The target was ClpS, the ATP-dependent Clp protease adapter protein, from Alphaproteobacteria.

Target sequence: MRRINTIMQGKTNGGNGPESGTVVVTRTQPKTRKPSLYRVLLLNDDYTPMEFVVHVLQRFFQKNLDDATRIMLHVHNHGVGECGVFTYEVAETKVSQVMDFARQNQHPLQCVMEKK

Starting minibinder: QPYLGSKDSGTLRERTPKGIILARLNFKKGKLKRIDIIIKDKSLLEEAREAKRRRKRVVESEDIKNVKIEIHVQ

The two are predicted to dock like this:
């Protein structure tokens, strides 16, 4: 196996080489950026049924009954509760699904997202 | 019907292969004080005992103190 030497080809070869000599083109690949993560949150209110909140957590966030109940109680006690952590596009979809489902059922439940 | 911000009580339904178990959550001044696990007859008693153990773990994981959990046959 051999590698052809860095080539000196003269002036403007589309590289960052010296002005009068051999052009060497070295390309630094940009580092892949890790995607930002977002929390999806439920907010407490006085009008959404507790059973509906448990159902939302089971249906849209894959929580079993115990975890959904725990999160529902957390929202009740603290005003806000985390449903899950997702990439931006997934979190946005989860928020839209929950908001649409709540409104279809005439509940004022609020679902929001925030950068982690 | 009990609501997310309710200060009184709420009922949750758990479907099992043998039937439905109800869990009534009872609040006083906004704090959970008691969970009543309600079954229609003694054929669900073992499922109710398991539900009681799970609810106890949920309450402990949320650091909710002084919650009584009792099983009732209708």
């Amino acid at each position: 196996m051999r590698r052809i030497n860095t080539i000196m080809q003269g002036k403007t070869n589309g590289g960052n080489g010296p002005e009068s000599g051999t052009v060497v083109v070295t390309r630094t690949q940009p580092k892949t950026r890790k995607p930002s993560l977002y929390r999806v949150l439920l907010l407490n209110d006085d009008y959404t049924p507790m059973e509906f909140v448990v159902h939302v957590l089971q249906r849209f966030f894959q929580k079993n009954l115990d975890d959904a109940t725990r999160i529902m109680l957390h929202v009740h006690n603290h005003g806000v509760g985390e449903c899950g952590v997702f990439t931006y596009e997934v979190a946005e979809t989860k928020v839209s699904q929950v908001m649409d489902f709540a409104r279809q059922n005439q509940h004022p439940l609020q679902c929001v997202m925030e950068k982690k | 019907q009990p609501y997310l911000g309710s200060k009184d009580s709420g009922t949750l339904r758990e479907r099992t292969p043998k039937g439905i178990i109800l869990a009534r959550l009872n609040f006083k001044k906004g704090k959970l004080k008691r969970i009543d696990i309600i079954i229609k007859d003694k054929s669900l008693l073992e499922e109710a005992r398991e539900a009681k153990r799970r609810r106890k773990r949920v309450v402990e994981s949320e650091d909710i103190k002084n919650v009584k959990i009792e099983i009732h046959v209708q």

All structures and effects on binding described here were computed, and none has been checked by experiment.

## Mutant 1: E62K

For the first mutant, E62K, predicted affinity went sharply down. In the parent sequence, Glu62 sat on the binder's helix and lay against the target's Arg70 and His74, forming a salt bridge with the arginine and a hydrogen bond with the histidine. The lysine version could not be placed reliably on the target. The likely trouble was the reversal of charge, which removed a partner for Arg70 and put another positive group in its place.

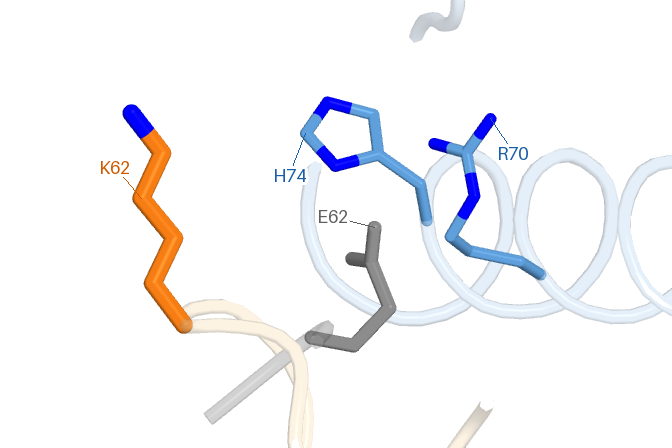
E62K is shown beside target Arg70 and His74, with the old side chain in gray, the new one in orange and the target's residues in blue. In every panel, a dashed line is a polar contact in that particular model; the description keeps to bonds found in a majority of the models.

## Mutant 2: I64T

The binder with I64T was predicted to underperform the parent sequence. Ile64, in a binder loop, had rested against Leu73 on a target helix, and with threonine the modeled complex became uncertain. Threonine keeps the branch close to the backbone, but it is smaller and carries a hydroxyl, so it probably made a poorer neighbor for a leucine.

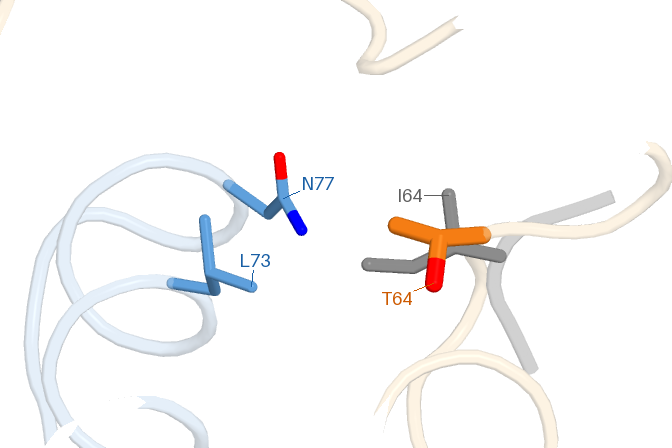
I64T is shown with target Leu73 and Asn77.

## Mutant 3: V58I/E62A

Basically, V58I/E62A pushed predicted binding far downward. Both positions lay on the binder's helix, where Val58 had touched the target's Asp66 and Arg70, and Glu62 had bonded with Arg70 and His74. No dependable arrangement emerged for the mutant. Alanine can make neither of the glutamate's bonds, which could explain the drop, but the larger isoleucine arrived at the same time and we cannot divide the blame.

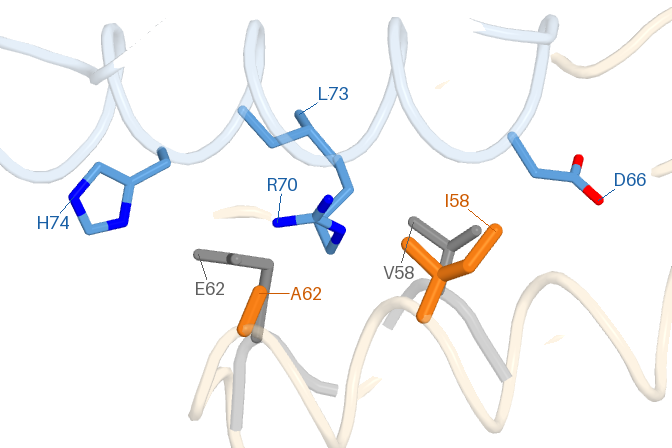
The V58I/E62A pair is shown with target Asp66, Arg70, Leu73 and His74.

## Mutant 4: I64L

With I64L, the affinity estimate went down. This replacement kept the size and oily character of the loop residue facing the target's Leu73 and only moved its branch point, yet the binder's position was again left in doubt. Taken with the threonine result, this suggested that position 64 needed both the shape and the nonpolar surface of isoleucine.

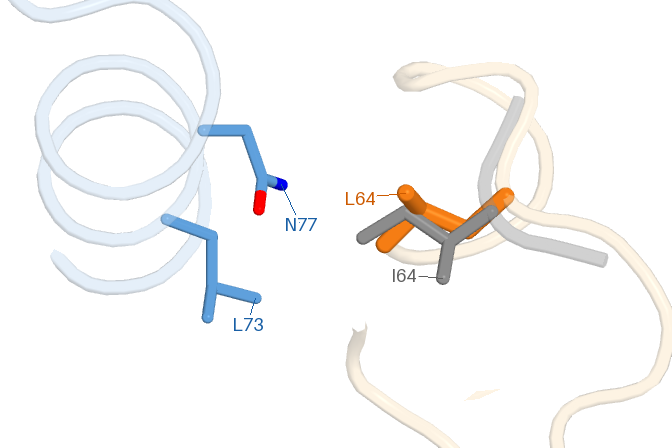
I64L is shown next to target Leu73 and Asn77.

## Mutant 5: L25V

The binder carrying L25V was expected to fall far short of the parent sequence. Leu25, on the binder's second strand, had only grazed the target's Met72 and Leu73, and the valine mutant gave no trustworthy complex. Such light contact does not readily explain so large a loss. Perhaps the shorter side chain left a gap at the interface or within the binder itself.

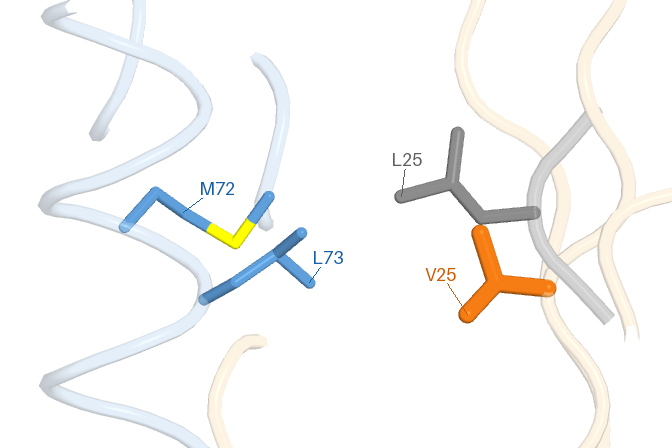
L25V is shown with target Met72 and Leu73.

## Mutant 6: E14W

In short, E14W moved computed binding downward. Glu14, on the binder's first strand, had leaned on the target's Leu65, and tryptophan did the same. Elsewhere, the binder's Pro2 and Leu12 picked up contact with target Met50, while its Arg55 lost a hydrogen bond to target Thr69. The big ring found no new partner of its own, and it may have shifted the binder enough to trade a useful polar bond for less valuable packing.

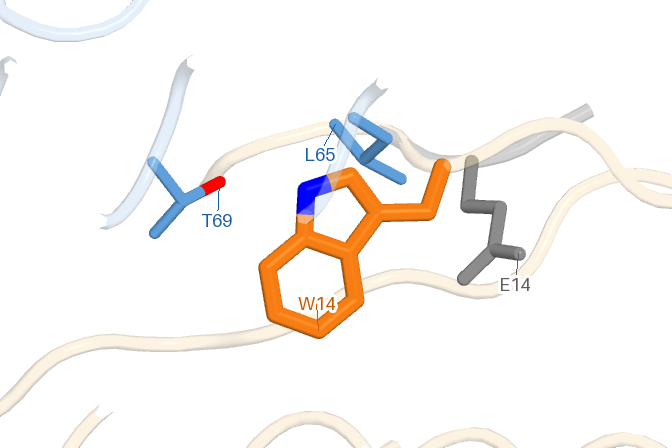
E14W is shown near target Leu65 and Thr69.

## Mutant 7: E62F

Mutant E62F registered a steep fall in predicted affinity. We were back at the helix position facing the target's Arg70 and His74, and once more no convincing complex was found. An aromatic ring can stack against arginine or histidine, but phenylalanine offers no charge and no conventional hydrogen bond. Apparently bulk could not stand in for the carboxylate.

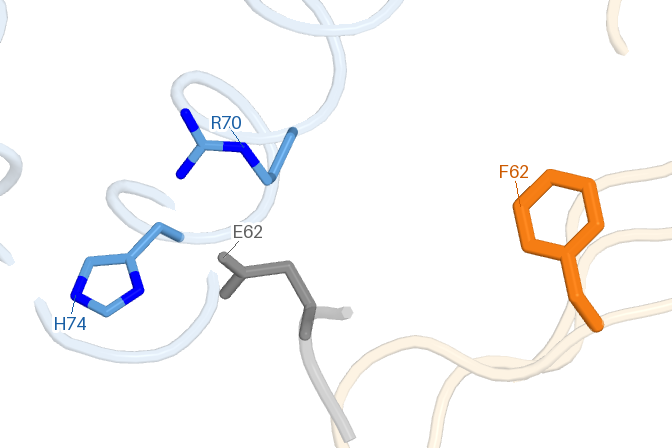
E62F, with the mutant laid onto the earlier design's pose, is shown beside target Arg70 and His74.

## Mutant 8: E62T

The binder with E62T was predicted to trail the parent sequence. Threonine can form hydrogen bonds, but it is neutral, shorter than glutamate and less comfortable in a helix, so it was probably ill suited to reaching the target's Arg70 and His74. The loss was milder than with lysine or phenylalanine, although the placement was too uncertain to tell us why.

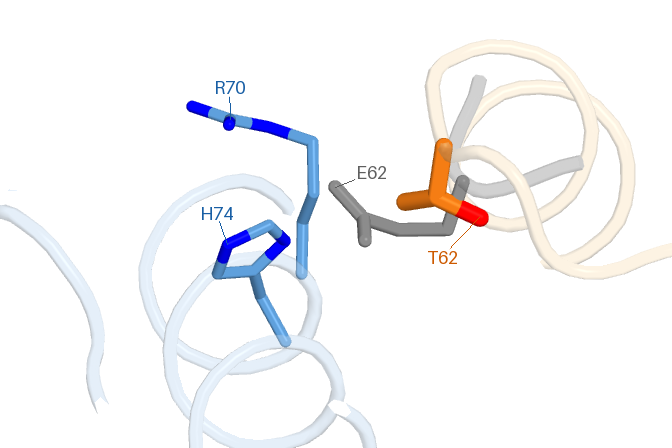
E62T is shown with target Arg70 and His74.

## Mutant 9: F27Y

Put simply, F27Y drove expected binding a long way down. Phe27, on the binder's second strand, had nestled against the target's Met50, Leu73 and His76. Tyrosine added just a hydroxyl, yet the mutant had no well-defined position on the target. A plausible reading is that this largely nonpolar patch had no room for the extra oxygen, or no partner to repay it for shedding water.

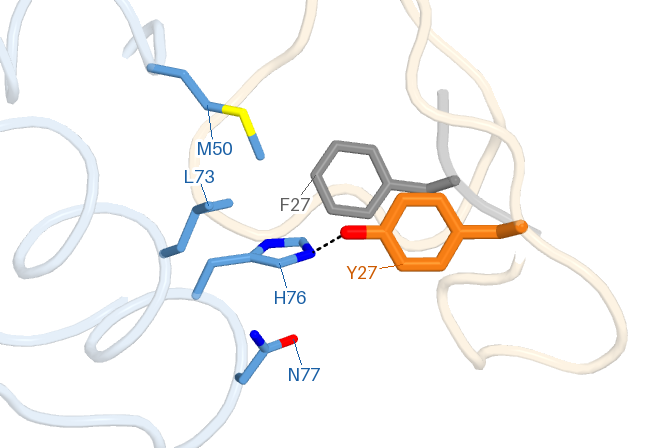
F27Y is shown among target Met50, Leu73, His76 and Asn77.

## Mutant 10: Y3H/L25M

For Y3H/L25M, predicted affinity went sharply up. In the binder's N-terminal loop, Tyr3 had lain along target Asp46, Tyr47, Thr48 and Pro49, and the smaller histidine kept those contacts except for Pro49. On the second strand, Met25 brushed target Met72 and Leu73, as leucine had, and also came lightly up to Thr69.

These modest shifts do not account for so large a gain. A long, flexible methionine may have filled the space better, which would fit the poor showing of valine there, but neither replacement was tried alone. Both were carried forward as the new parent sequence.

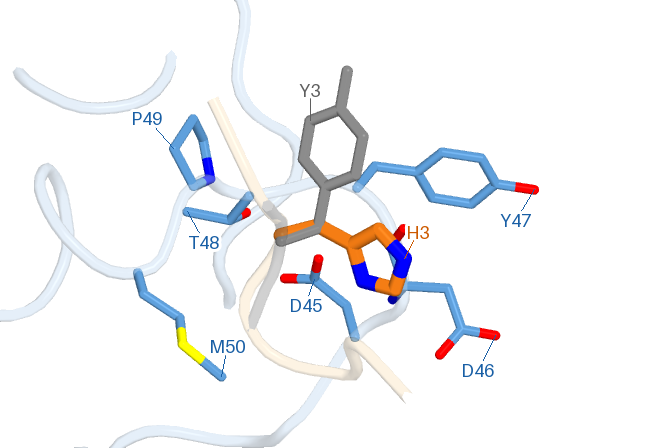
The Y3H replacement is shown along the target stretch from Asp45 to Met50.

## Mutant 11: R54V

The binder with R54V was modeled as binding far more weakly than the parent sequence. Arg54, on the binder's helix, had packed against the target's Asp66 and formed a salt bridge with it. With valine, the complex could not be pinned down. A short, neutral side chain cannot make that charge pair, and this seems the likeliest cause, though valine's low preference for helices may have added to it.

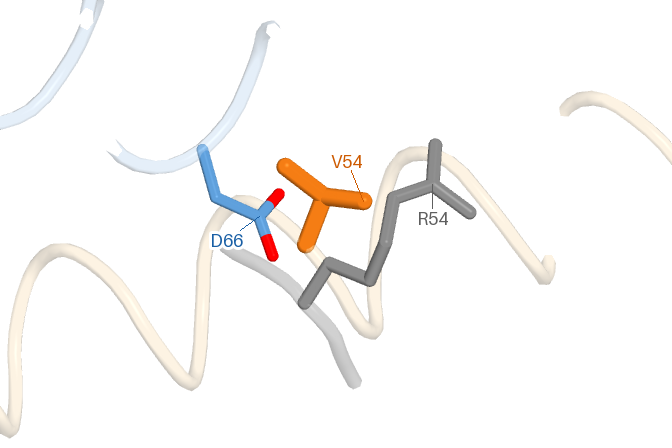
R54V is shown with target Asp66.

## Mutant 12: L4F

Basically, L4F pushed predicted binding upward. Leu4, in the binder's N-terminal loop, had sat in a pocket lined by target Asn44, Thr48, Val53, Met72 and Val75. Phenylalanine kept all of these neighbors and the backbone hydrogen bond to Thr48, and it reached Leu109 as well. The binder's Leu12 also gained contact with target Thr69.

In this model, the backbone bonds from position 4 to target His76 and from binder Pro2 to target Met50 dropped out. Fuller occupation of a mostly hydrophobic pocket presumably outweighed those losses, and L4F joined the parent sequence.

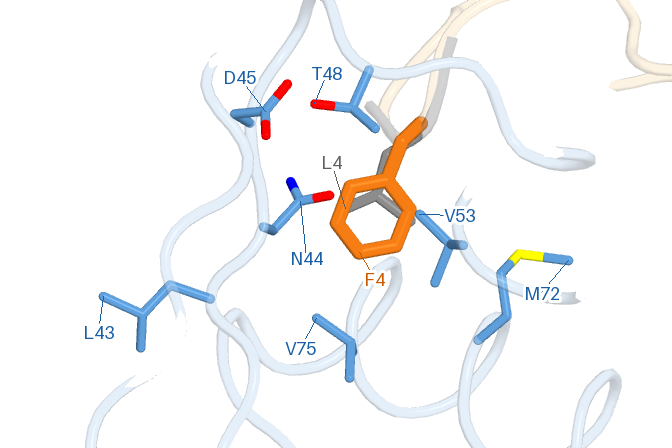
L4F is shown among target Leu43, Asn44, Asp45, Thr48, Val53, Met72 and Val75.

## Mutant 13: G5A

With G5A, the affinity estimate stayed about level. In the parent sequence, the backbone of this loop glycine had hydrogen-bonded to the target's His76. Alanine lacked that bond and touched target Asp46 instead. The loop evidently had room for a methyl group, and the exchange may simply have evened out. Glycine was retained.

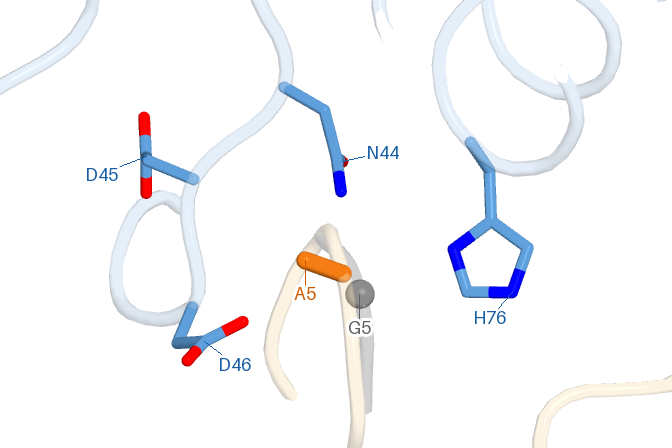
G5A is shown with target Asn44, Asp45, Asp46 and His76.

## Mutant 14: L32N

The binder bearing L32N was predicted to do much worse than the parent sequence. Leu32, on the binder's third strand, had pressed against the target's Leu73, while the asparagine mutant yielded no credible placement. An amide is a poor match for a leucine surface, and asparagine is also a weak strand former. The damage could therefore have come through the interface, the binder's fold or both.

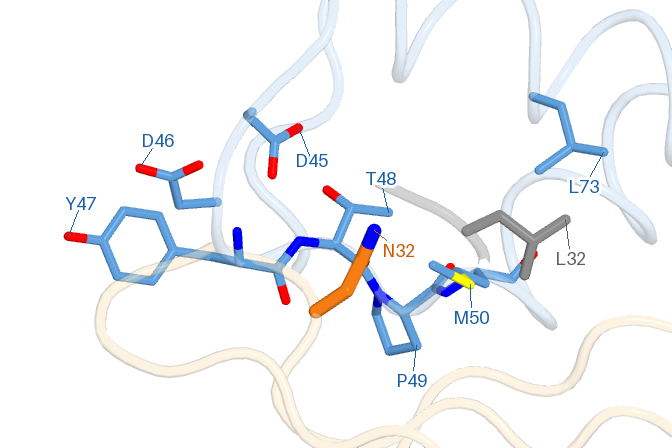
L32N, with the mutant laid onto the earlier design's pose, is shown with target Leu73 and the stretch from Asp45 to Met50.

## Mutant 15: L12I

In effect, L12I moved computed binding nowhere. Leu12, on the binder's first strand, had contacted target Glu51, Val54 and Thr69. Isoleucine kept only Val54, while the neighboring binder residue, Arg13, gained a backbone hydrogen bond to Glu51. This position seemed more forgiving about branching than position 64, perhaps because the new bond offset the lost packing. Leucine stayed.

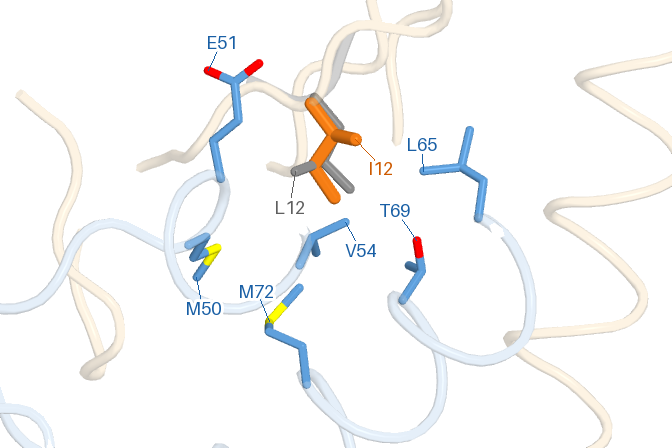
L12I is shown with target Met50, Glu51, Val54, Leu65, Thr69 and Met72.

## Mutant 16: R13T

Mutant R13T showed a rise in predicted affinity. Arg13, on the binder's first strand, had formed a salt bridge with target Glu51 in the starting design, but by now it only skimmed Glu51 and Leu65. Threonine made no lasting contact with the target at all.

The gains appeared in the binder's N-terminal loop, where Pro2 packed against target Met50 and recovered its backbone bond to it, and the backbone of Gly5 bonded to target Asn44. Meanwhile, binder His3 let go of target Asp46, and binder Leu12 of target Val54 and Thr69. The benefit was probably indirect: threonine favors strands and may have helped the nearby loop settle. R13T was carried forward.

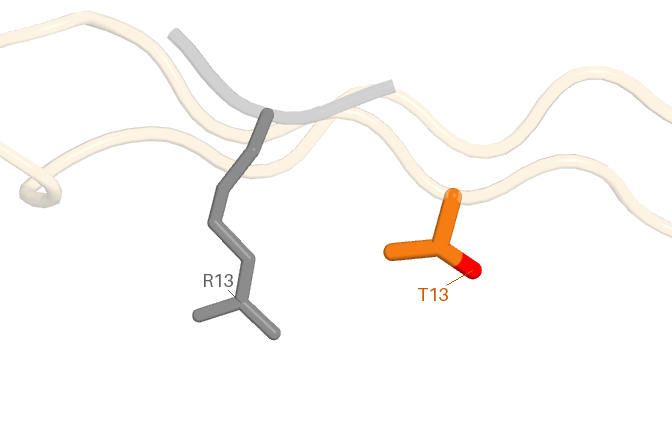
R13T is shown with the old binder laid onto the new pose and no target residue close enough to be drawn.

## Mutant 17: E62Y

The binder with E62Y was expected to lag far behind the parent sequence. Glu62 had still held its salt bridge to the target's Arg70 and its hydrogen bond to His74, and with tyrosine the binding arrangement was unresolved. Even a ring with a hydroxyl did not substitute. Every replacement tried here removed the negative charge and fared worse, which points to that charge as the important feature.

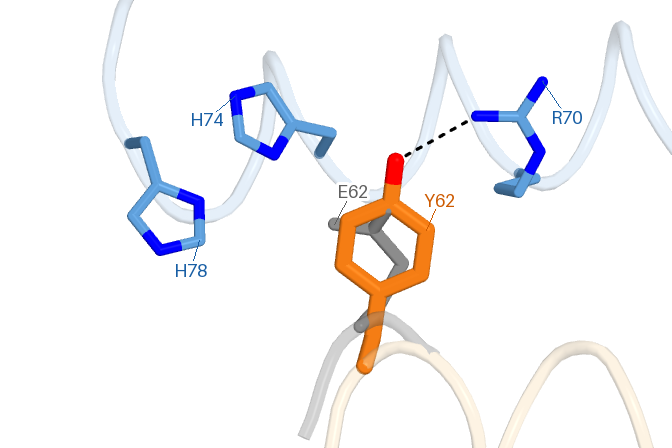
E62Y is shown with target Arg70, His74 and His78.

## The resulting design

The best design was mutant 16, carrying Y3H/L4F/R13T/L25M. Its interface was modeled with confidence, and it was predicted to bind far better than the starting minibinder.

Final sequence: QPHFGSKDSGTLTERTPKGIILARMNFKKGKLKRIDIIIKDKSLLEEAREAKRRRKRVVESEDIKNVKIEIHVQ

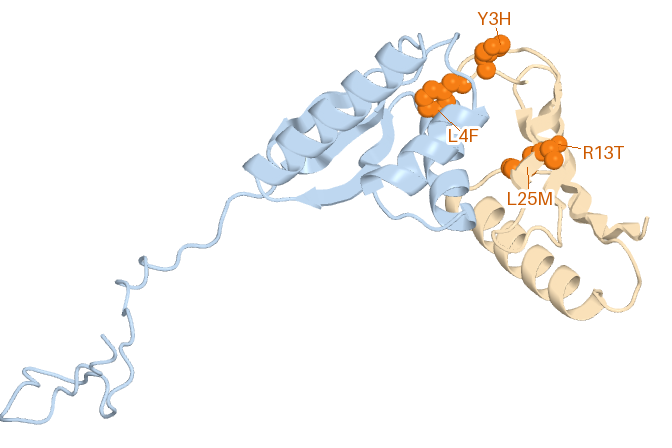
The whole final complex is shown with the target in pale blue, the binder in pale orange and the side chains that differ from the start as orange spheres.

So what did this target want? The predictions favored an N-terminal loop held by backbone hydrogen bonds to target Asn44, Asp45, Thr48, Met50 and His76, with a large hydrophobic side chain at binder position 4. Phenylalanine did better than leucine in that pocket, reaching target Leu109.

Around the target's Leu73, they favored closely fitted nonpolar side chains: the binder's Phe27, which also met target Met50, and its Ile64. Leu32 was worth keeping too, although its contact with Leu73 was not evident in the final model. Met25 packed against target Thr69 and Leu73 in the end, but its benefit was seen only together with His3.

On the binder's helix, they favored complementary charges, with Arg54 facing target Asp66 and Glu62 facing target Arg70 and His74. There was more latitude elsewhere, since alanine at binder position 5 and isoleucine at 12 were tolerated, and threonine was preferred at 13 without steadily touching the target.

The predictions argued against giving up either of those helix charges, putting polar groups at binder positions 27, 32 or 64, swapping Ile64 for leucine, shortening position 25 to valine, or placing tryptophan at 14.